An arginine on one strand of the target, a phage tail protein from Pseudomonadota, touches both chains of the starting antibody Fv. All structures and changes in binding described here are predicted, not measured.

Target: MQVTGRVFITVKGQRLRSKEGAKLRNFGEVERTGVEADTGVAGYKEATRIPEIECTLIHASDTSLSDLLNIKSENISFDTDTGRSYVLRGAWCTGAFELASGELNVKFQGMKCEEA

Starting design: VH: DVQLQESGPSLVKPSQTLSLTCSVTGDSLLLGFWSWIRKFPGNRLEYMGYVNFNGNSEYNPSLKSRISITRDTSKNQYYLDLNSVTTEDTATYYCANDDFEYWGQGTLVTVSA VL: DIVLTQSPATLSVTPGNSVSLSCRASQSLDKFAHWYQQKSHESPRLLIKYMKTLASGIPSRFRGRGRGTRFRLSINSVETEDFGMYFCQQDVSSIYTFGGGTKLEIK

Computed backbone of the complex, before any changes:
């Protein structure tokens, strides 16, 4: 079985066996939404958004669903093959579930996301 | 501007409990996690533990039987209690935020008969 | 238990010269290693985060590099304000640890 990914995710110093297509969302922790008025766009308003990482893991014999679900406050790195590196600080697992054929979908959210 | 400031006694007798307060302004204890660190004579730094946004704490295993870190979100303060101190607990005590970008000024606590 | 070993314990340098401080970890830290400066009677000051990224307001004469278990802090053309203690720190796990420190002093 081959782990293929353009993104490398590391938790507690251990690289996860993730597939290609992992996503980092809400990096800025802010979403700005346009506000309309009778005469056109009036500006924007801000909303806080929780930064998150979503990935699919290859279910290896040394990775357990319970270990992933027990992640409650860890620093997670999200490294791209283009040389960019991101850190999700104080991250927790919001959910993990088995897809078919030994793959796990895992989502982490955290207190803060920053570029390292 | 985030500011942290330690307060508490500068002298504690052996076997007593060392109790310190960190007052935080410019940020909320409901966000992130909040740490205590100490510096011994001879310049060694030791991370003691934290309290997080949920009020849960995690401690350095070397201190786990003696330490408590708690908070009061209505006062925006968090606390260190270190039980059964000895002269080896003499140190400068610091509070700091979760990425250690902001530190208090530090408070020297001497444990002496 | 992640142990950080700093070397040398003391480093004497003439202002204007360059120096390098080392930190070795008992296990791989990924990028979760940081450098702090502490001058007498002051709180620690963050210099380098994530092995190589300058903290806000830190002069570019400071540079971090390394990978795995070994990493270094370099100071290009040391200035008189740079003398003091330097510590490495890891936060790869929830209980952080510090190195024993390197004292940078005038030669």
């Amino acid at each position: 079985m081959q782990v293929t990914g353009r993104v490398f995710i590391t938790v507690k110093g251990q690289r996860l066996r993730s597939k290609e297509g992992a996503k980092l969302r809400n990096f800025g922790e802010v979403e700005r939404t346009g506000v309309e008025a009778d005469t056109g766009v009036a500006g924007y308003k801000e909303a806080t958004r929780i930064p998150e990482i979503e990935c699919t893991l290859i279910h290896a014999s040394d990775t357990s669903l319970s270990d992933l679900l027990n992640i409650k406050s860890e620093n997670i790195s999200f490294d791209t093959d283009t040389g960019r590196s991101y850190v999700l600080r104080g991250a927790w697992c919001t959910g993990a579930f088995e897809l078919a054929s030994g793959e796990l979908n895992v989502k982490f959210q955290g207190m803060k996301c920053e570029e390292a | 501007d985030v500011q942290l400031q330690e307060s508490g006694p500068s002298l504690v007798k052996p076997s007593q409990t060392l109790s310190l307060t960190c007052s935080v302004t410019g940020d909320s204890l409901l966000l992130g996690f909040w740490s205590w660190i100490r510096k011994f004579p001879g310049n060694r730094l030791e991370y003691m533990g934290y309290v997080n946004f949920n009020g849960n704490s995690e401690y350095n295993p070397s201190l786990k039987s003696r330490i408590s870190i708690t908070r009061d979100t209505s006062k925006n303060q968090y606390y260190l209690d270190l039980n059964s101190v000895t002269t080896e607990d003499t140190a400068t005590y610091y509070c700091a935020n979760d990425d250690f970008e902001y530190w208090g000024q530090g408070t020297l606590v001497t444990v002496s008969a | 238990d992640i142990v950080l070993t700093q070397s040398p314990a003391t480093l004497s340098v003439t202002p204007g010269n360059s120096v390098s401080l080392s930190c070795r970890a008992s296990q791989s830290l990924d990028k979760f290693a940081h450098w702090y400066q502490q001058k007498s009677h002051e709180s620690p000051r963050l210099l380098i985060k994530y092995m190589k990224t300058l903290a806000s307001g830190i002069p570019s004469r400071f540079r971090g590099r390394g990978r795995g278990t070994r990493f270094r802090l370099s100071i290009n053309s040391v200035e008189t304000e740079d003398f003091g203690m330097y510590f490495c720190q890891q936060d790869v796990s929830s209980i952080y640890t510090f190195g024993g420190g390197t004292k940078l002093e005038i030669k």

That arginine is R89. Binder residues are marked HC (heavy chain) or LC (light chain), and unmarked residues are the target's. Numbering runs sequentially along each chain.

## Variant 1

Q: Suppose HC G32->D were present. Would the starting design become a poorer binder?

A: No, a better one by prediction, and this becomes the working design. Like the glycine, the CDR-H1 aspartate only grazes M111. HC D98 gains a salt bridge with R89, so the benefit may be indirect.

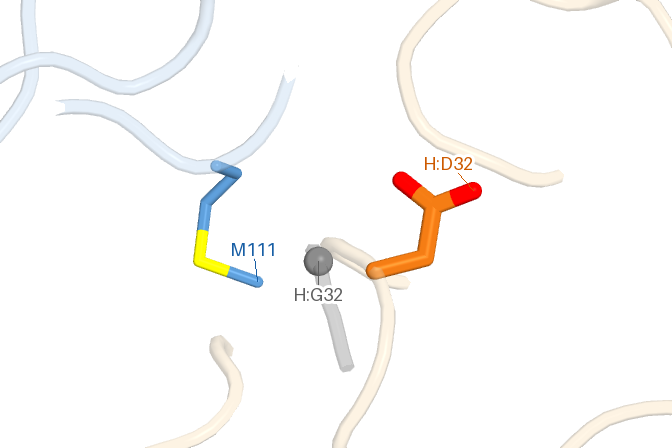
HC G32->D beside M111, with the old side chain gray, the new one orange and the target's residues blue. Dashes in these pictures mark polar contacts in a single prediction; the discussion ignores those that don't recur across predictions.

## Variant 2

Q: Is the variant with HC F33->N, HC N54->R and HC N56->D predicted to improve on the working design?

A: Yes, it is an improvement, and all three are carried forward. HC F33 packs against S73, G90 and M111, whereas the smaller asparagine hydrogen-bonds to S73, which HC Y50 now also packs against. In CDR-H2, the arginine brushes K72 and W92, and the aspartate stays clear. LC D30 loses T10 and S77. Polar pairing with the serine may help, but no mutation is isolated.

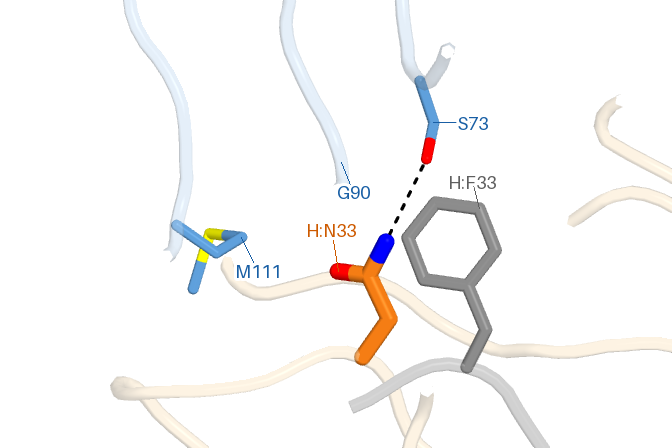
HC F33->N with S73, G90 and M111.

## Variant 3

Q: Compared with the working design, does the version with HC E58->D, LC T53->I and LC S93->K have improved binding?

A: Yes, predicted binding improves, and all three are kept. In CDR-L2, isoleucine packs against A116, a nonpolar partner that threonine only skims. In CDR-L3, the lysine leans on K12, presumably through its hydrocarbon stem. LC S94 gains a backbone hydrogen bond to E74, and LC Y96 switches its hydrogen bond from R89 to N75. HC position 58 has no lasting contact either way. Credit cannot be divided.

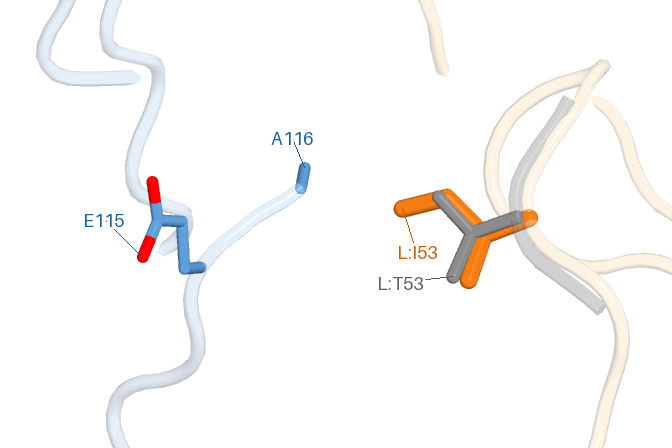
LC T53->I with E115 and A116.

## Variant 4

Q: Is the variant with HC L29->V, LC F32->L and LC Y96->H predicted to bind more strongly?

A: No, it appears to bind more weakly and is dropped. The LC F32 ring in CDR-L1 covers N75, S77 and V87, while leucine reaches only V87. Histidine loses the tyrosine's hydrogen bond to N75. The pose shifts, and LC K31 lets go of S77 and D79. HC position 29 stays off the interface.

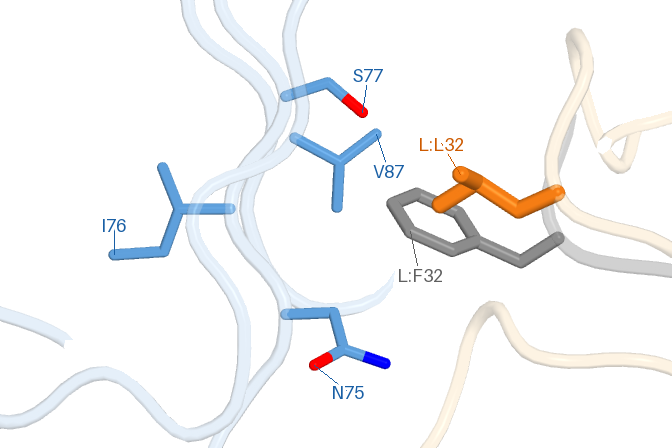
LC F32->L with N75, S77 and V87.

## Variant 5

Q: Suppose HC L31->V, LC D91->S and LC S94->D were present. Would this be a poorer binder?

A: Yes, a poorer one by prediction, so none is kept. Serine at LC 91 retains the backbone bond to N75 but cannot form the salt bridge with R89. Aspartate at LC 94 puts a negative charge beside E74, where serine offers a hydrogen bond. Either could be costly. HC V31 loses only a faint touch on M111.

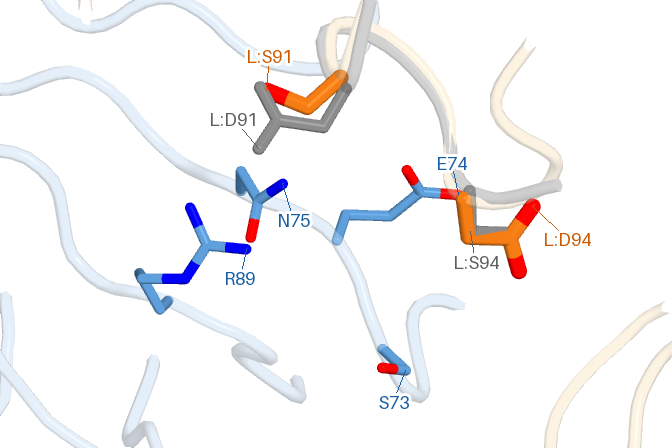
LC S94->D and LC D91->S with E74, N75 and R89.

## Variant 6

Q: Is LC F32->L alone predicted to be an improvement?

A: No, it is roughly equal, and the working design stands. Packing again shrinks to V87, and LC K31 again loses S77 and D79, while LC V92 gains K12. The ring seems dispensable when a hydrophobic side chain still meets V87.

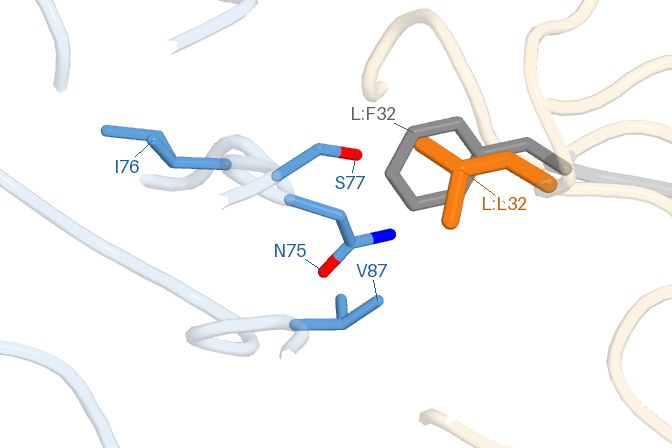
LC F32->L with N75, I76, S77 and V87.

## Variant 7

Q: Does the version with HC E101->Q, LC K31->H and LC Y50->I have improved binding?

A: No, predicted binding declines sharply, and it is discarded. LC K31 hydrogen-bonds to S77 and S85 and pairs with D79, whereas the shorter, mostly neutral histidine only brushes them. LC Y50 packs on V87, E114 and A116 and hydrogen-bonds to R89 and E114; isoleucine keeps just A116. HC Q101 loses a slight touch on K112, and the pose shifts. The LC losses are the likely cause.

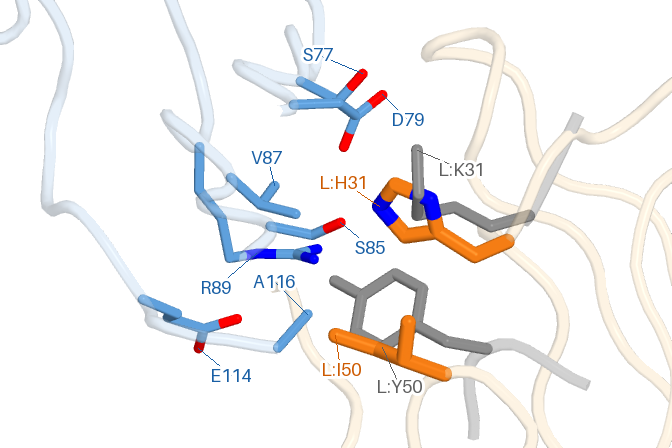
LC K31->H and LC Y50->I with S77, D79, S85, V87, R89, E114 and A116.

## Variant 8

Q: Is the variant with HC L31->S, HC E101->D and LC D30->G predicted to bind more strongly?

A: No, it appears comparable and is not adopted. The HC positions still only graze M111 and K112, respectively. Glycine removes a negative charge near D79, but LC K31 loses its bonds to S77 and D79, so the effects may cancel.

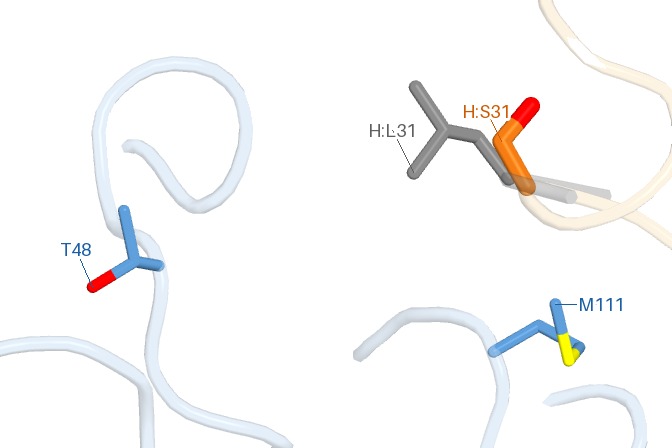
HC L31->S with T48 and M111.

## Variant 9

Q: Suppose LC K31->R, LC Y50->P and LC Y96->D were present. Would this be a poorer binder?

A: Yes, a far poorer one by prediction, and it is set aside. No reliable pose emerges, so the new contacts are unknown. Arginine preserves the charge, but proline lacks the ring and hydroxyl that LC Y50 presents to V87, R89 and E114, and aspartate is much shorter than the tyrosine that reaches N75.

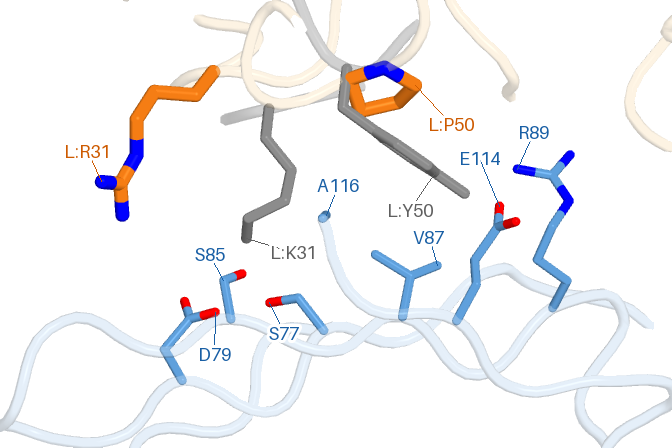
LC K31->R and LC Y50->P, laid onto the earlier design's pose, with S77, D79, S85, V87, R89 and E114.

## Variant 10

Q: Is the variant with HC Y50->H, LC D91->E and LC Y96->V predicted to be an improvement?

A: No, it is a step backward and is dropped. Glutamate still engages N75 and R89, but histidine leaves S73 and valine cannot hydrogen-bond to N75. LC K93 also loses K12, and LC S94 its backbone bond to E74. The missing tyrosines are the likelier explanation.

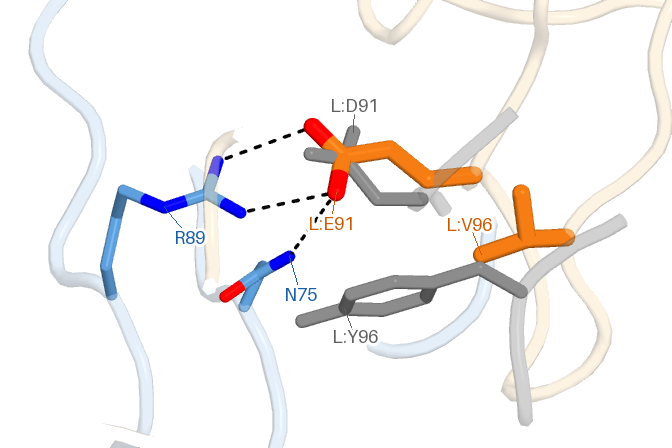
LC D91->E and LC Y96->V with N75 and R89.

## Variant 11

Q: Does the version with HC L30->F, HC D32->L and LC F32->N have improved binding?

A: No, predicted binding declines, and nothing is kept. Asparagine hydrogen-bonds to S77 but gives up the V87 packing that leucine preserves in variant 6. LC K31 loses its bonds to S77, D79 and now S85. HC F30 drifts from M111, and HC L32 merely skims it, though losing the helpful aspartate may also matter.

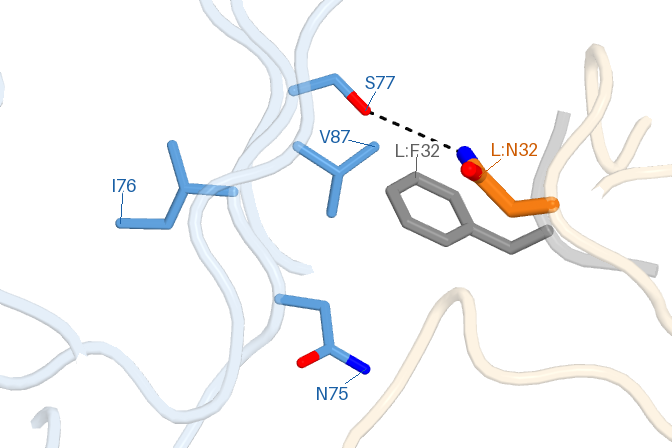
LC F32->N with N75, S77 and V87.

## Variant 12

Q: Is LC Y96->H alone predicted to bind more strongly?

A: No, it appears to bind more weakly, so the tyrosine stays. The shorter histidine misses N75, and a new hydrogen bond there from LC D91 does not compensate. LC K93 loses K12 and LC S94 its backbone bond to E74, suggesting that the tyrosine helps seat CDR-L3. This mutation could account for variant 4's decline.

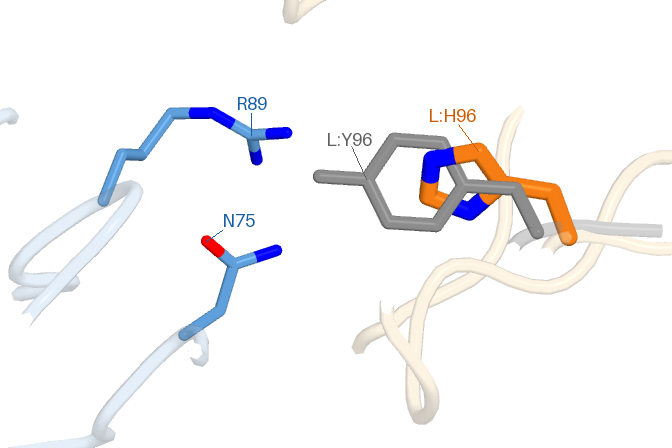
LC Y96->H with N75 and R89.

## Variant 13

Q: Suppose HC D32->Y, HC N52->S and LC I53->V were present. Would this be a poorer binder?

A: Yes, a poorer one by prediction, and it is not retained. Valine still packs on A116, tyrosine grazes M111 as aspartate does, and serine loses only a light touch on K72. These contacts do not explain the decline, although HC D32 is again replaced.

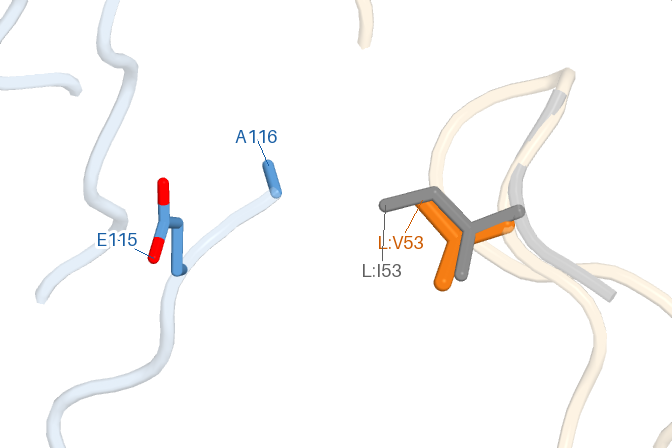
LC I53->V with E115 and A116.

## Variant 14

Q: Is the variant with HC Y50->W, HC R54->P and HC D98->I predicted to be an improvement?

A: No, it is roughly equal, and the working design stands. The larger tryptophan covers K72 as well as S73, while proline touches nothing. Isoleucine in CDR-H3 forfeits the R89 salt bridge, but HC D99 takes it over. HC D56 pairs with K72 and HC E101 with K112, perhaps offsetting HC F53's departure from W92 and M111 and LC Y96's from N75.

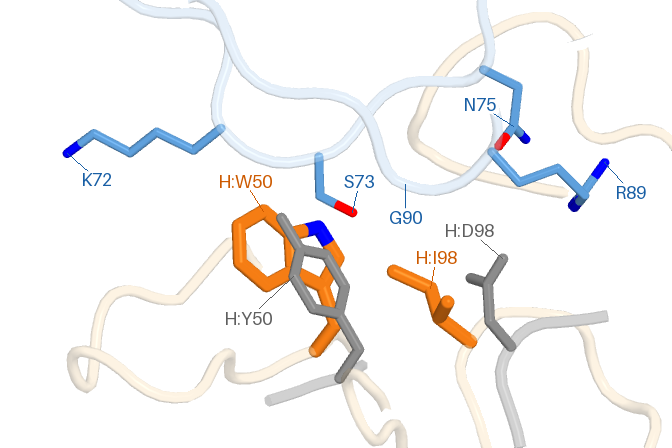
HC Y50->W and HC D98->I with K72, S73 and R89.

## Variant 15

Q: Does the version with HC N33->K, HC Y50->F and HC D98->Y have improved binding?

A: No, predicted binding declines steeply, and it is discarded. Lysine loses the hydrogen bond to S73, and phenylalanine loses the packing there. Tyrosine rests against R89 without pairing its charge, and this time no new salt bridge compensates. LC K93 and LC Y96 also lose their contacts. These losses may add up.

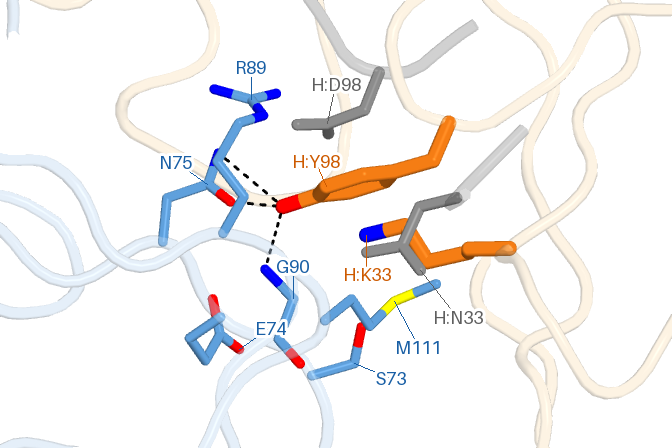
HC D98->Y and HC N33->K with S73, R89 and M111.

## What the target wants

The best design is variant 3, carrying HC G32->D, HC F33->N, HC N54->R, HC N56->D, HC E58->D, LC T53->I and LC S93->K. It is predicted to bind far better than the start, with moderate confidence in its interface.

Final design: VH: DVQLQESGPSLVKPSQTLSLTCSVTGDSLLLDNWSWIRKFPGNRLEYMGYVNFRGDSDYNPSLKSRISITRDTSKNQYYLDLNSVTTEDTATYYCANDDFEYWGQGTLVTVSA VL: DIVLTQSPATLSVTPGNSVSLSCRASQSLDKFAHWYQQKSHESPRLLIKYMKILASGIPSRFRGRGRGTRFRLSINSVETEDFGMYFCQQDVKSIYTFGGGTKLEIK

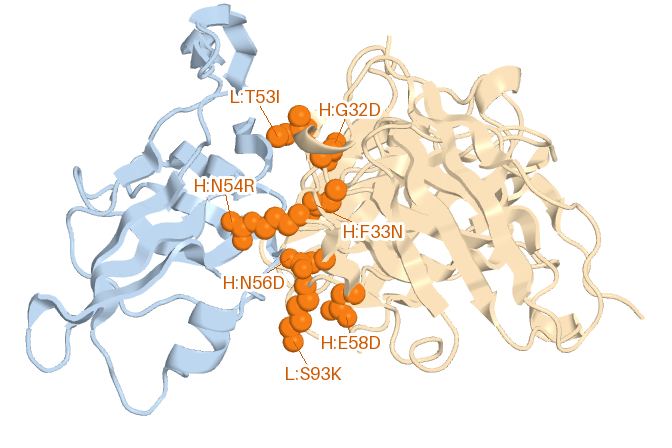
The whole final complex, target pale blue and binder pale orange, with side chains that differ from the start as orange spheres.

The predictions favor acidic partners for R89 from both chains, here LC D91 and HC D98. They favor tyrosine at LC 96, toward N75, and aspartate at HC 32, the two choices supported by single mutations. Evidence from grouped mutations points to tyrosine at LC 50 for V87, R89 and E114, lysine at LC 31 near S85 and D79, and a hydrophobic residue at LC 32 over V87. It also suggests asparagine at HC 33 and tyrosine or tryptophan at HC 50 around S73, with a nonpolar LC 53 against A116.

The predictions discourage shortening LC Y96, replacing LC K31 and LC Y50 together, placing an acid beside E74, and removing a salt bridge to R89 without supplying another.